Binder variants against a PadR family transcriptional regulator

The target is a PadR family transcriptional regulator from Actinomycetes.

Target sequence: MEPLGRIGGATVDVLEVLLGSDQPRWGLEIIKLTGRPSGSVYPLLDRLERAGWVTSSWDDDSERRGPRRRMYVLTPDGAREAVKVCAKAAGRAGRRTRSTPATRPEVAR

Starting binder sequence: SKRRIKLAKKFKKLFKKYKKKYPKLKKIFDKFDKAVDKVVEKPDDNDSIDAEFNSLLSQAFKEAPEDDEKLEEILHEAADEFIELLNEFLQ

All structures and effects on binding here are computed rather than measured, and rest on how a structure prediction model judges the interface.

1. Q: What happens when the binder's Asp80, in helix 4, changes to Ala? A: Predicted affinity increases greatly. Asp80 rests against the target's Trp58 and Arg70 and hydrogen bonds to its Tyr72. Alanine gives up the hydrogen bond but still touches the other two. A likely explanation is that stripping water from a carboxylate beside the tryptophan ring costs more than the bond repays, whereas a methyl group sits there easily. This variant becomes the working design.

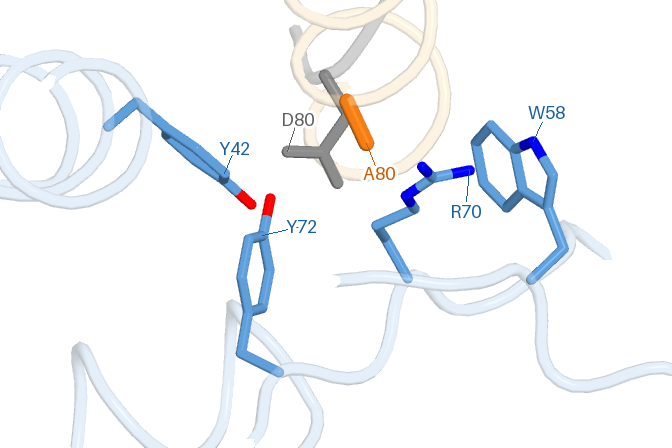
Asp80 to Ala, with the old side chain gray, the new one orange and the target's Tyr42, Trp58, Arg70 and Tyr72 blue. These views use one predicted model apiece and draw its polar contacts as dashes; some don't hold up in repeat predictions, and the text doesn't count them.

2. Q: How does the binder fare with Asp50 to Trp in helix 3? A: It is predicted to bind far more weakly than the working design. Asp50 forms a salt bridge with the target's Arg50, while also lying near the negative charge of the target's Asp46. With tryptophan, the binder cannot be placed reliably, so there are no new contacts to interpret. A large, rigid ring may fit poorly at this charged patch.

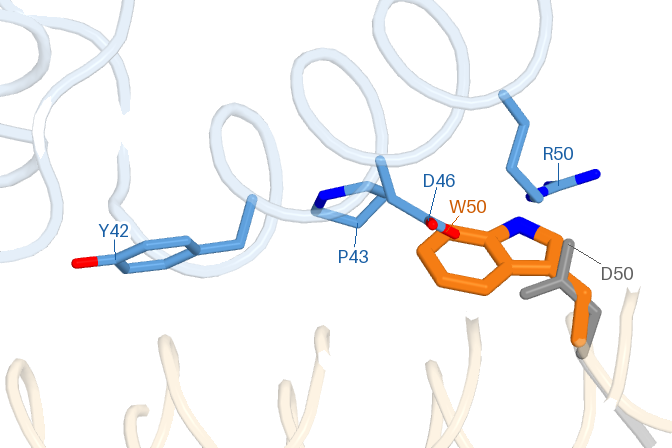
Asp50 to Trp, overlaid on the working design's pose, with the target's Tyr42, Pro43, Asp46 and Arg50.

3. Q: What does Phe61 to Glu do in the binder's helix 3? A: The replacement is computed to be highly unfavorable. Phe61 lies against the target's Ser38 and Tyr42, and the glutamate variant has no dependable binding arrangement. Exchanging an aromatic ring for a charged group probably removes a nonpolar surface that suits the tyrosine. Phe61 stays.

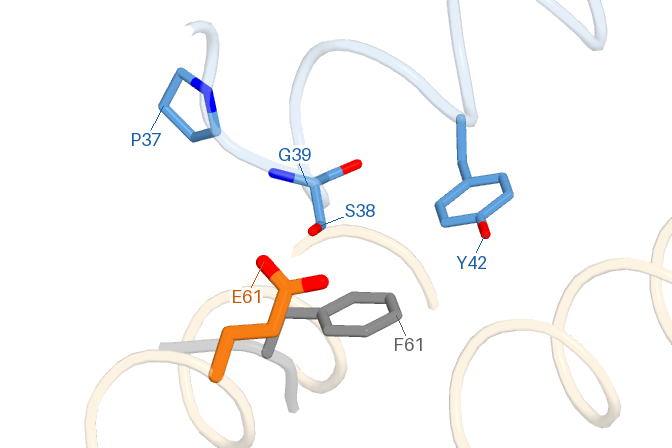
Phe61 to Glu, overlaid on the working design's pose, with the target's Pro37, Ser38, Gly39 and Tyr42.

4. Q: What is the effect of Asn54 to Phe, also in the binder's helix 3? A: The modelled interaction gets stronger. In the working design, Asn54 touches the target's Pro43 and hydrogen bonds to its Asp46. Phenylalanine cannot make that bond, but it lies against both residues and also reaches the target's Tyr42. Aromatic rings pair well with proline and tyrosine, and the broader contact seems to outweigh the lost bond. Phe54 joins Ala80 in the working design.

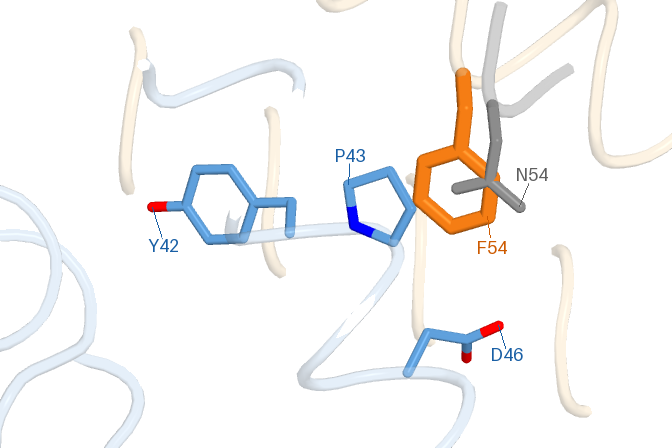
Asn54 to Phe beside the target's Tyr42, Pro43 and Asp46.

5. Q: What follows from Glu77 to Val in the binder's helix 4? A: Predicted affinity decreases. Glu77 lies along the target's Trp58, Pro67 and Arg68, and holds that arginine through both a backbone hydrogen bond and a salt bridge. Valine keeps only the proline contact, and the binder's Glu72 also leaves the target's Leu28. A short hydrocarbon side chain can supply neither polar link, which probably contributes to the decline. Glu77 is retained.

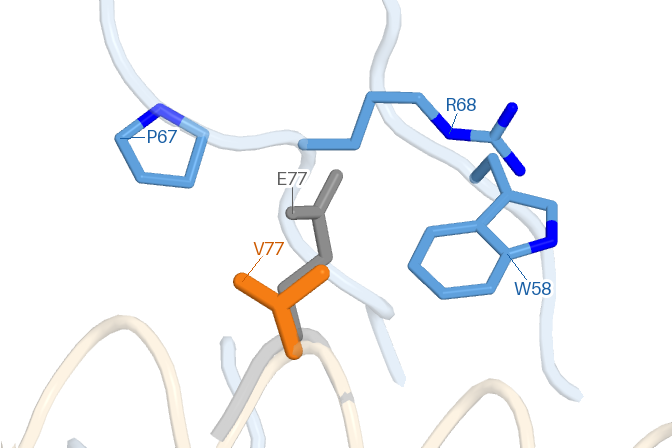
Glu77 to Val with the target's Trp58, Pro67 and Arg68.

6. Q: And Glu77 to Asp at the same binder position? A: This is predicted to diminish binding sharply. Aspartate preserves the negative charge, yet no trustworthy complex emerges. Being one carbon shorter, it may be unable to reproduce glutamate's combination of contact with the target's Trp58 and bonding to its Arg68. Charge alone appears insufficient here.

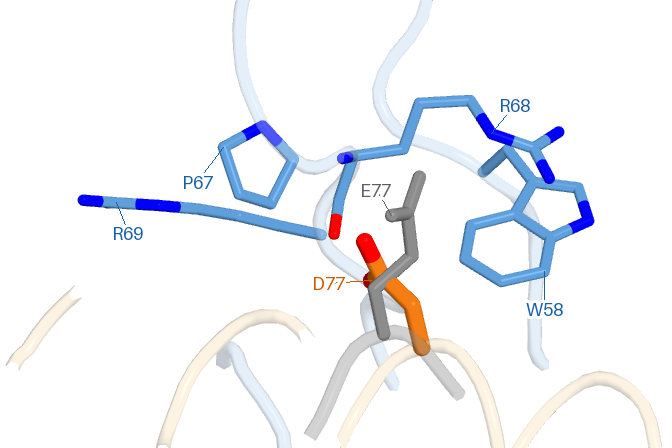
Glu77 to Asp, overlaid on the working design's pose, with the target's Trp58, Pro67, Arg68 and Arg69.

7. Q: How does His76 to Phe, in the binder's helix 4, compare with the working design? A: The modelled interaction gets much weaker. His76 touches the target's Leu28 and Tyr42 and hydrogen bonds to the tyrosine. Phenylalanine offers a ring without the nitrogen atoms needed for that bond. The missing bond or the extra bulk could be responsible, but the variant's placement is too uncertain to tell. His76 stays.

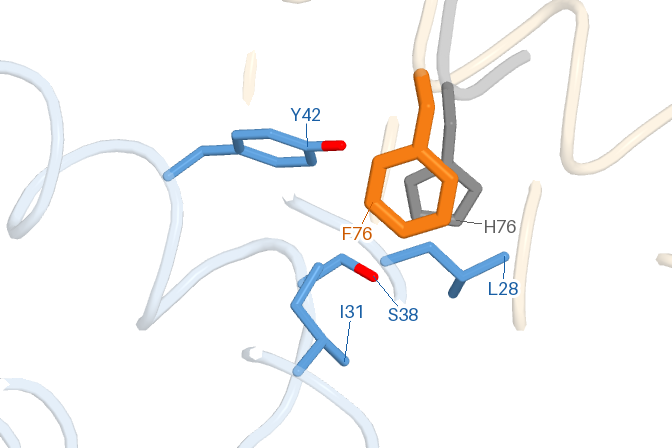
His76 to Phe, overlaid on the working design's pose, with the target's Leu28, Ile31, Ser38 and Tyr42.

8. Q: What comes of Asp50 to Arg in the binder's helix 3? A: It is predicted to boost binding. In the current working design, Asp50 has no consistent partner on the target. The new arginine rests against the target's own Arg50, while the binder's Ile83 loses contact with the target's Asp46. Arginines can stack their flat ends despite carrying the same charge, which may help, though the contacts do not fully explain the gain. The working design now carries Arg50, Phe54 and Ala80.

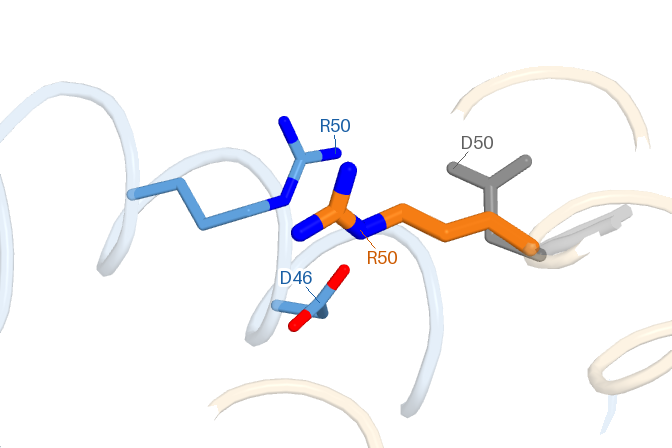
The binder's Asp50 to Arg with the target's Asp46 and Arg50.

9. Q: What does Glu77 to Leu do in the binder's helix 4? A: Predicted affinity decreases steeply. Leucine keeps the target's Pro67 but touches its Trp26 and Arg69 in place of Trp58 and Arg68, and glutamate's polar links disappear. Elsewhere, the binder's Tyr18 and Glu84 gain packing contacts while its Glu72 and Ile74 lose theirs. The rearranged contacts apparently cannot substitute for a hold on the target's Arg68.

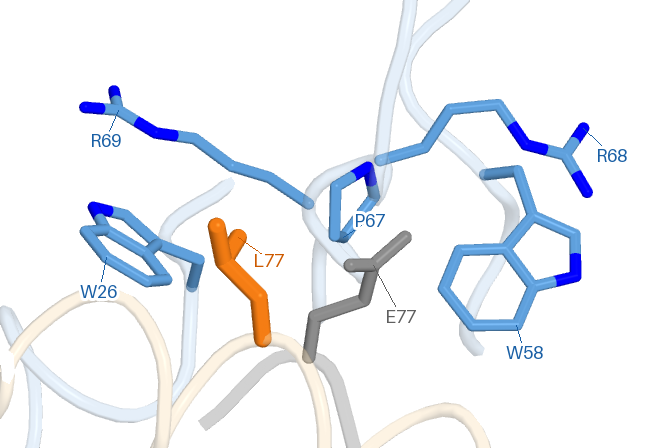
Glu77 to Leu among the target's Trp26, Trp58, Pro67, Arg68 and Arg69.

10. Q: With Arg50 now in the binder, what is the effect of His76 to Phe in its helix 4? A: The replacement is again computed to be strongly unfavorable. Histidine still touches the target's Leu28 and bonds to its Tyr42 in the working design, whereas phenylalanine leaves the binder without a reliable position. The same result in both backgrounds suggests a local need that an aromatic ring alone does not meet.

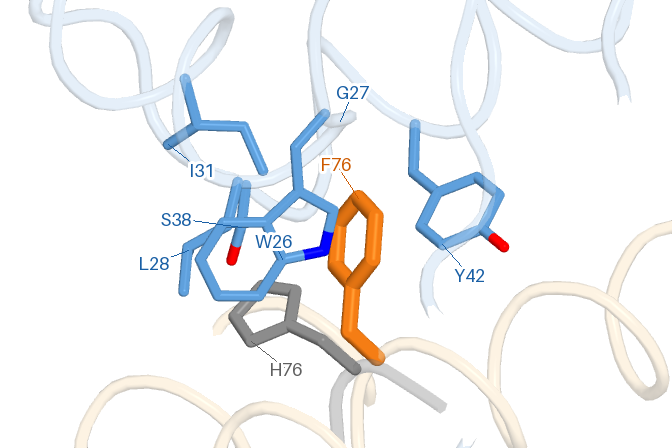
His76 to Phe with the target's Trp26, Gly27, Leu28, Ile31, Ser38 and Tyr42.

11. Q: How does the binder respond to Glu77 to Pro in helix 4? A: It is predicted to bind much more weakly. Of glutamate's partners on the target, proline keeps only Pro67. The binder also shifts, its Glu73 parting from the target's Trp26 and its Ile74 from the target's Pro67. Proline lacks the backbone hydrogen that helices rely on, so distortion of helix 4 may compound the loss of the polar links.

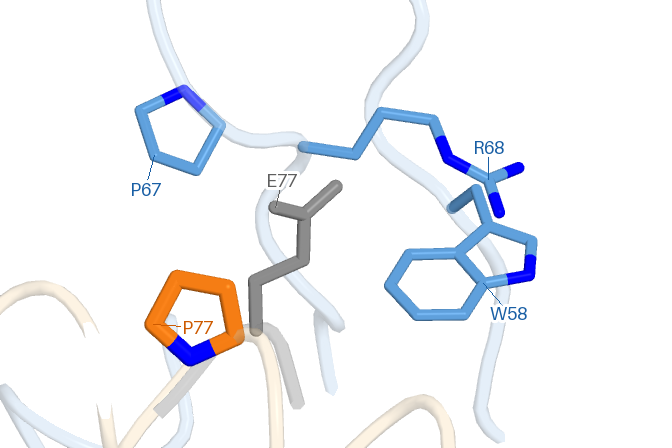
Glu77 to Pro beside the target's Trp58, Pro67 and Arg68.

12. Q: What about Glu77 to Thr at that binder position? A: Predicted affinity is essentially unchanged. Threonine loses the salt bridge but still touches the target's Trp58, Pro67 and Arg68 and hydrogen bonds to the arginine's backbone. The binder's Ile83 also regains the target's Asp46. Valine has a similar shape without the hydroxyl, so the comparison suggests that the backbone bond and close fit matter more than charge. The working design keeps Glu77.

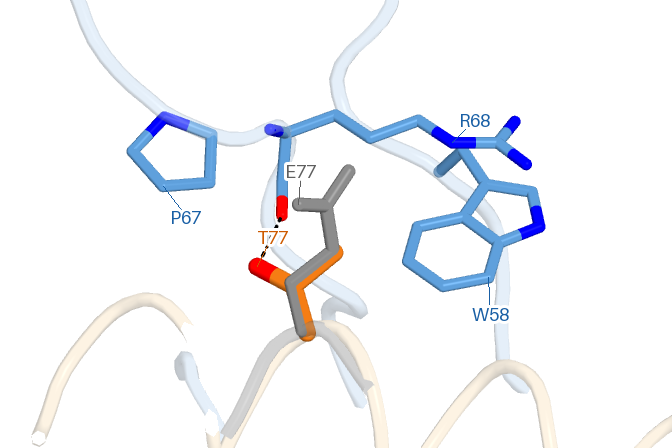
Glu77 to Thr with the target's Trp58, Pro67 and Arg68.

13. Q: What happens with Glu84 to Lys, farther along the binder's helix 4? A: The modelled interaction gets weaker. Glu84 hydrogen bonds to the target's Trp58 and forms a salt bridge with its Arg70. Lysine finds no lasting partner, and the binder adopts a different pose. Reversing the charge probably turns attraction to the arginine into repulsion, besides removing a hydrogen bond acceptor. Glu84 stays.

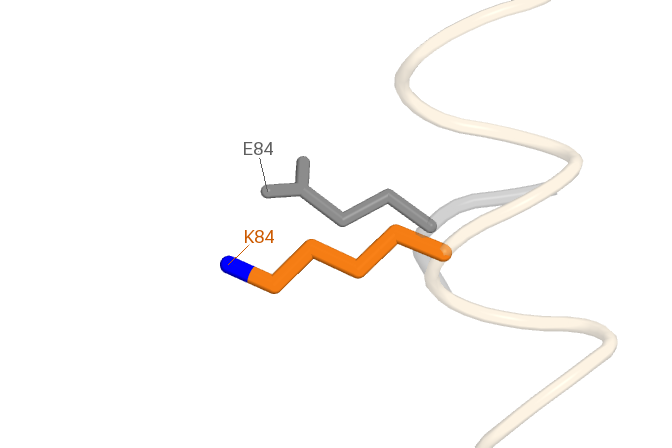
Glu84 to Lys, with the earlier binder overlaid on the variant's pose and no target residues drawn.

14. Q: What is the result of Lys17 to Glu in the binder's helix 1? A: It is computed to be unfavorable. Lys17 sits near the target's Arg68, another positive charge, so an acid might seem a better match. Glutamate, however, makes no sustained contact with the target, although the binder's Ile83 recovers its contact with the target's Asp46. These changes do not explain the decline, and Lys17 is retained.

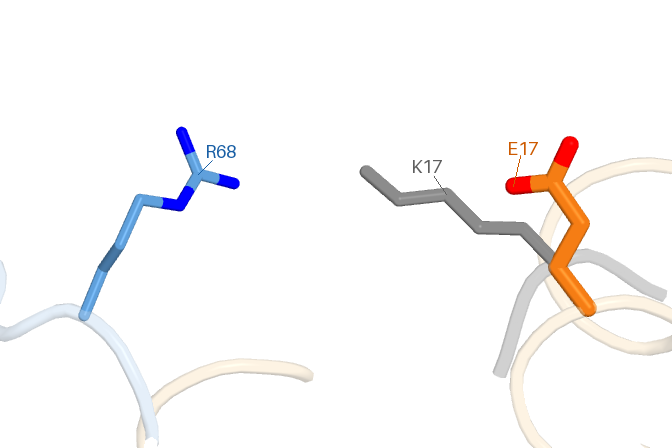
Lys17 to Glu with the target's Arg68.

15. Q: How does Glu77 to Asn play out in the binder's helix 4? A: It is predicted to diminish binding greatly. Asparagine touches the target's Pro67 and preserves the hydrogen bond to its Arg68 backbone. It loses the salt bridge and the packing against the target's Trp58 and Arg68, though the binder's Glu84 now leans on that tryptophan. Set beside threonine, this suggests that the backbone bond is not enough without the surrounding fit.

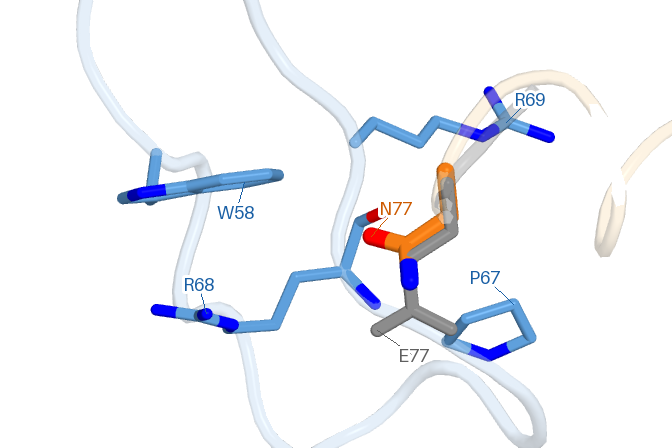
Glu77 to Asn among the target's Trp58, Pro67, Arg68 and Arg69.

16. Q: What does Ala80 to Thr do in the binder's helix 4? A: The modelled interaction stays about as strong. Threonine keeps alanine's contact with the target's Arg70 and trades the target's Trp58 for its Tyr42, which the binder's Ala79 no longer touches. The gains and losses seem to balance, consistent with a site that accepts small, uncharged side chains. Ala80 remains in the working design.

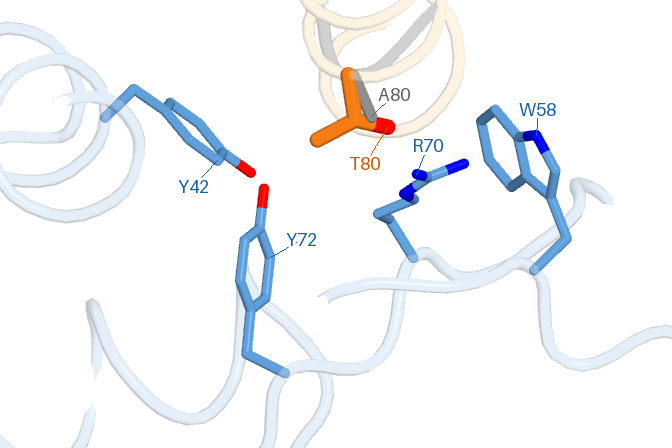
Ala80 to Thr with the target's Tyr42, Trp58, Arg70 and Tyr72.

17. Q: With Arg50 and Phe54 now in the binder's helix 3, how does Phe61 to Glu fare? A: Predicted affinity decreases by a wide margin. This time glutamate can be located, hydrogen bonding to the target's Ser38. The ring's packing against the target's Ser38 and Tyr42 is gone, and the binder's Leu57 also leaves that tyrosine. Neither the new bond nor an added contact between the binder's Asn87 and the target's Arg50 appears to compensate.

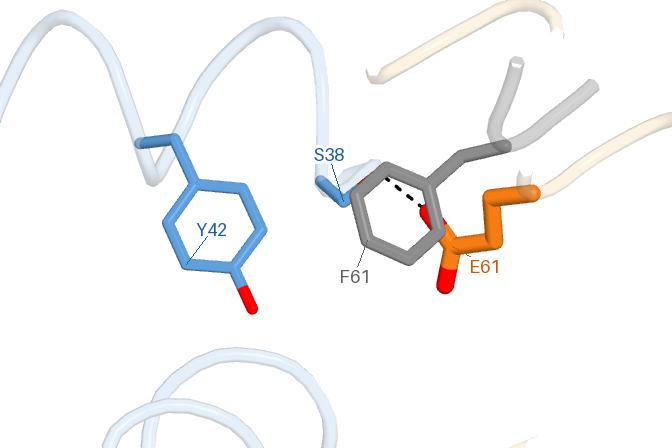
Phe61 to Glu beside the target's Ser38 and Tyr42.

18. Q: What follows from His76 to Val in the binder's helix 4? A: The variant is predicted to bind far more weakly, and its position on the target is unresolved. Valine cannot make histidine's hydrogen bond to the target's Tyr42 and may fall short of its Leu28. Since both a smaller and a larger nonpolar residue fare poorly, histidine's particular shape and polarity probably matter.

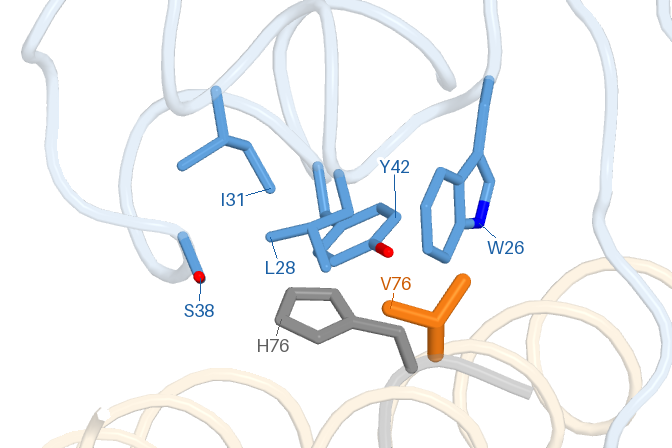
His76 to Val, overlaid on the working design's pose, with the target's Trp26, Leu28, Ile31, Ser38 and Tyr42.

The best design overall is variant 8, which combines Asp50 to Arg, Asn54 to Phe and Asp80 to Ala. It is predicted to bind far more tightly than the starting binder, and its interface is modelled with confidence.

Final binder sequence: SKRRIKLAKKFKKLFKKYKKKYPKLKKIFDKFDKAVDKVVEKPDDNDSIRAEFFSLLSQAFKEAPEDDEKLEEILHEAAAEFIELLNEFLQ

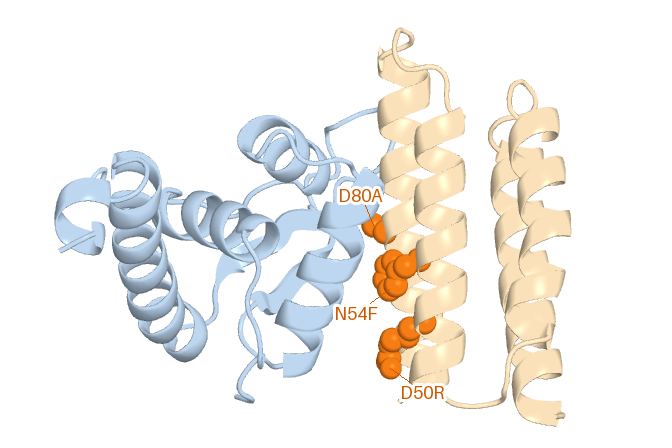
The whole final complex, with the target pale blue, the binder pale orange and the side chains that differ from the start as orange spheres.

Against this target, the predictions favor a binder that surrounds the target's Tyr42 using helices 3 and 4. Aromatic side chains suit binder positions 54 and 61, and histidine at 76 supplies both packing and a hydrogen bond. The binder's Leu57, Ala79 and Ile83 also touch this tyrosine, though no variant tests them.

Around the target's Trp58, Arg68 and Arg70, the predictions favor a small, uncharged residue at binder position 80 and glutamate at 84. Binder position 77 does best with glutamate or threonine, which both fit against the target's Trp58, Pro67 and Arg68 while bonding to the arginine's backbone. Arginine is preferred at binder position 50 and lysine over glutamate at 17, even though each lies near a positive target residue, so charge matching alone is an unreliable guide.

The binder choices computed to be unfavorable, and so best avoided, are tryptophan at 50, glutamate at 61, phenylalanine or valine at 76, aspartate at 80 and lysine at 84. At 77, the predictions count against valine, leucine and proline, and also against aspartate and asparagine, however conservative those replacements look.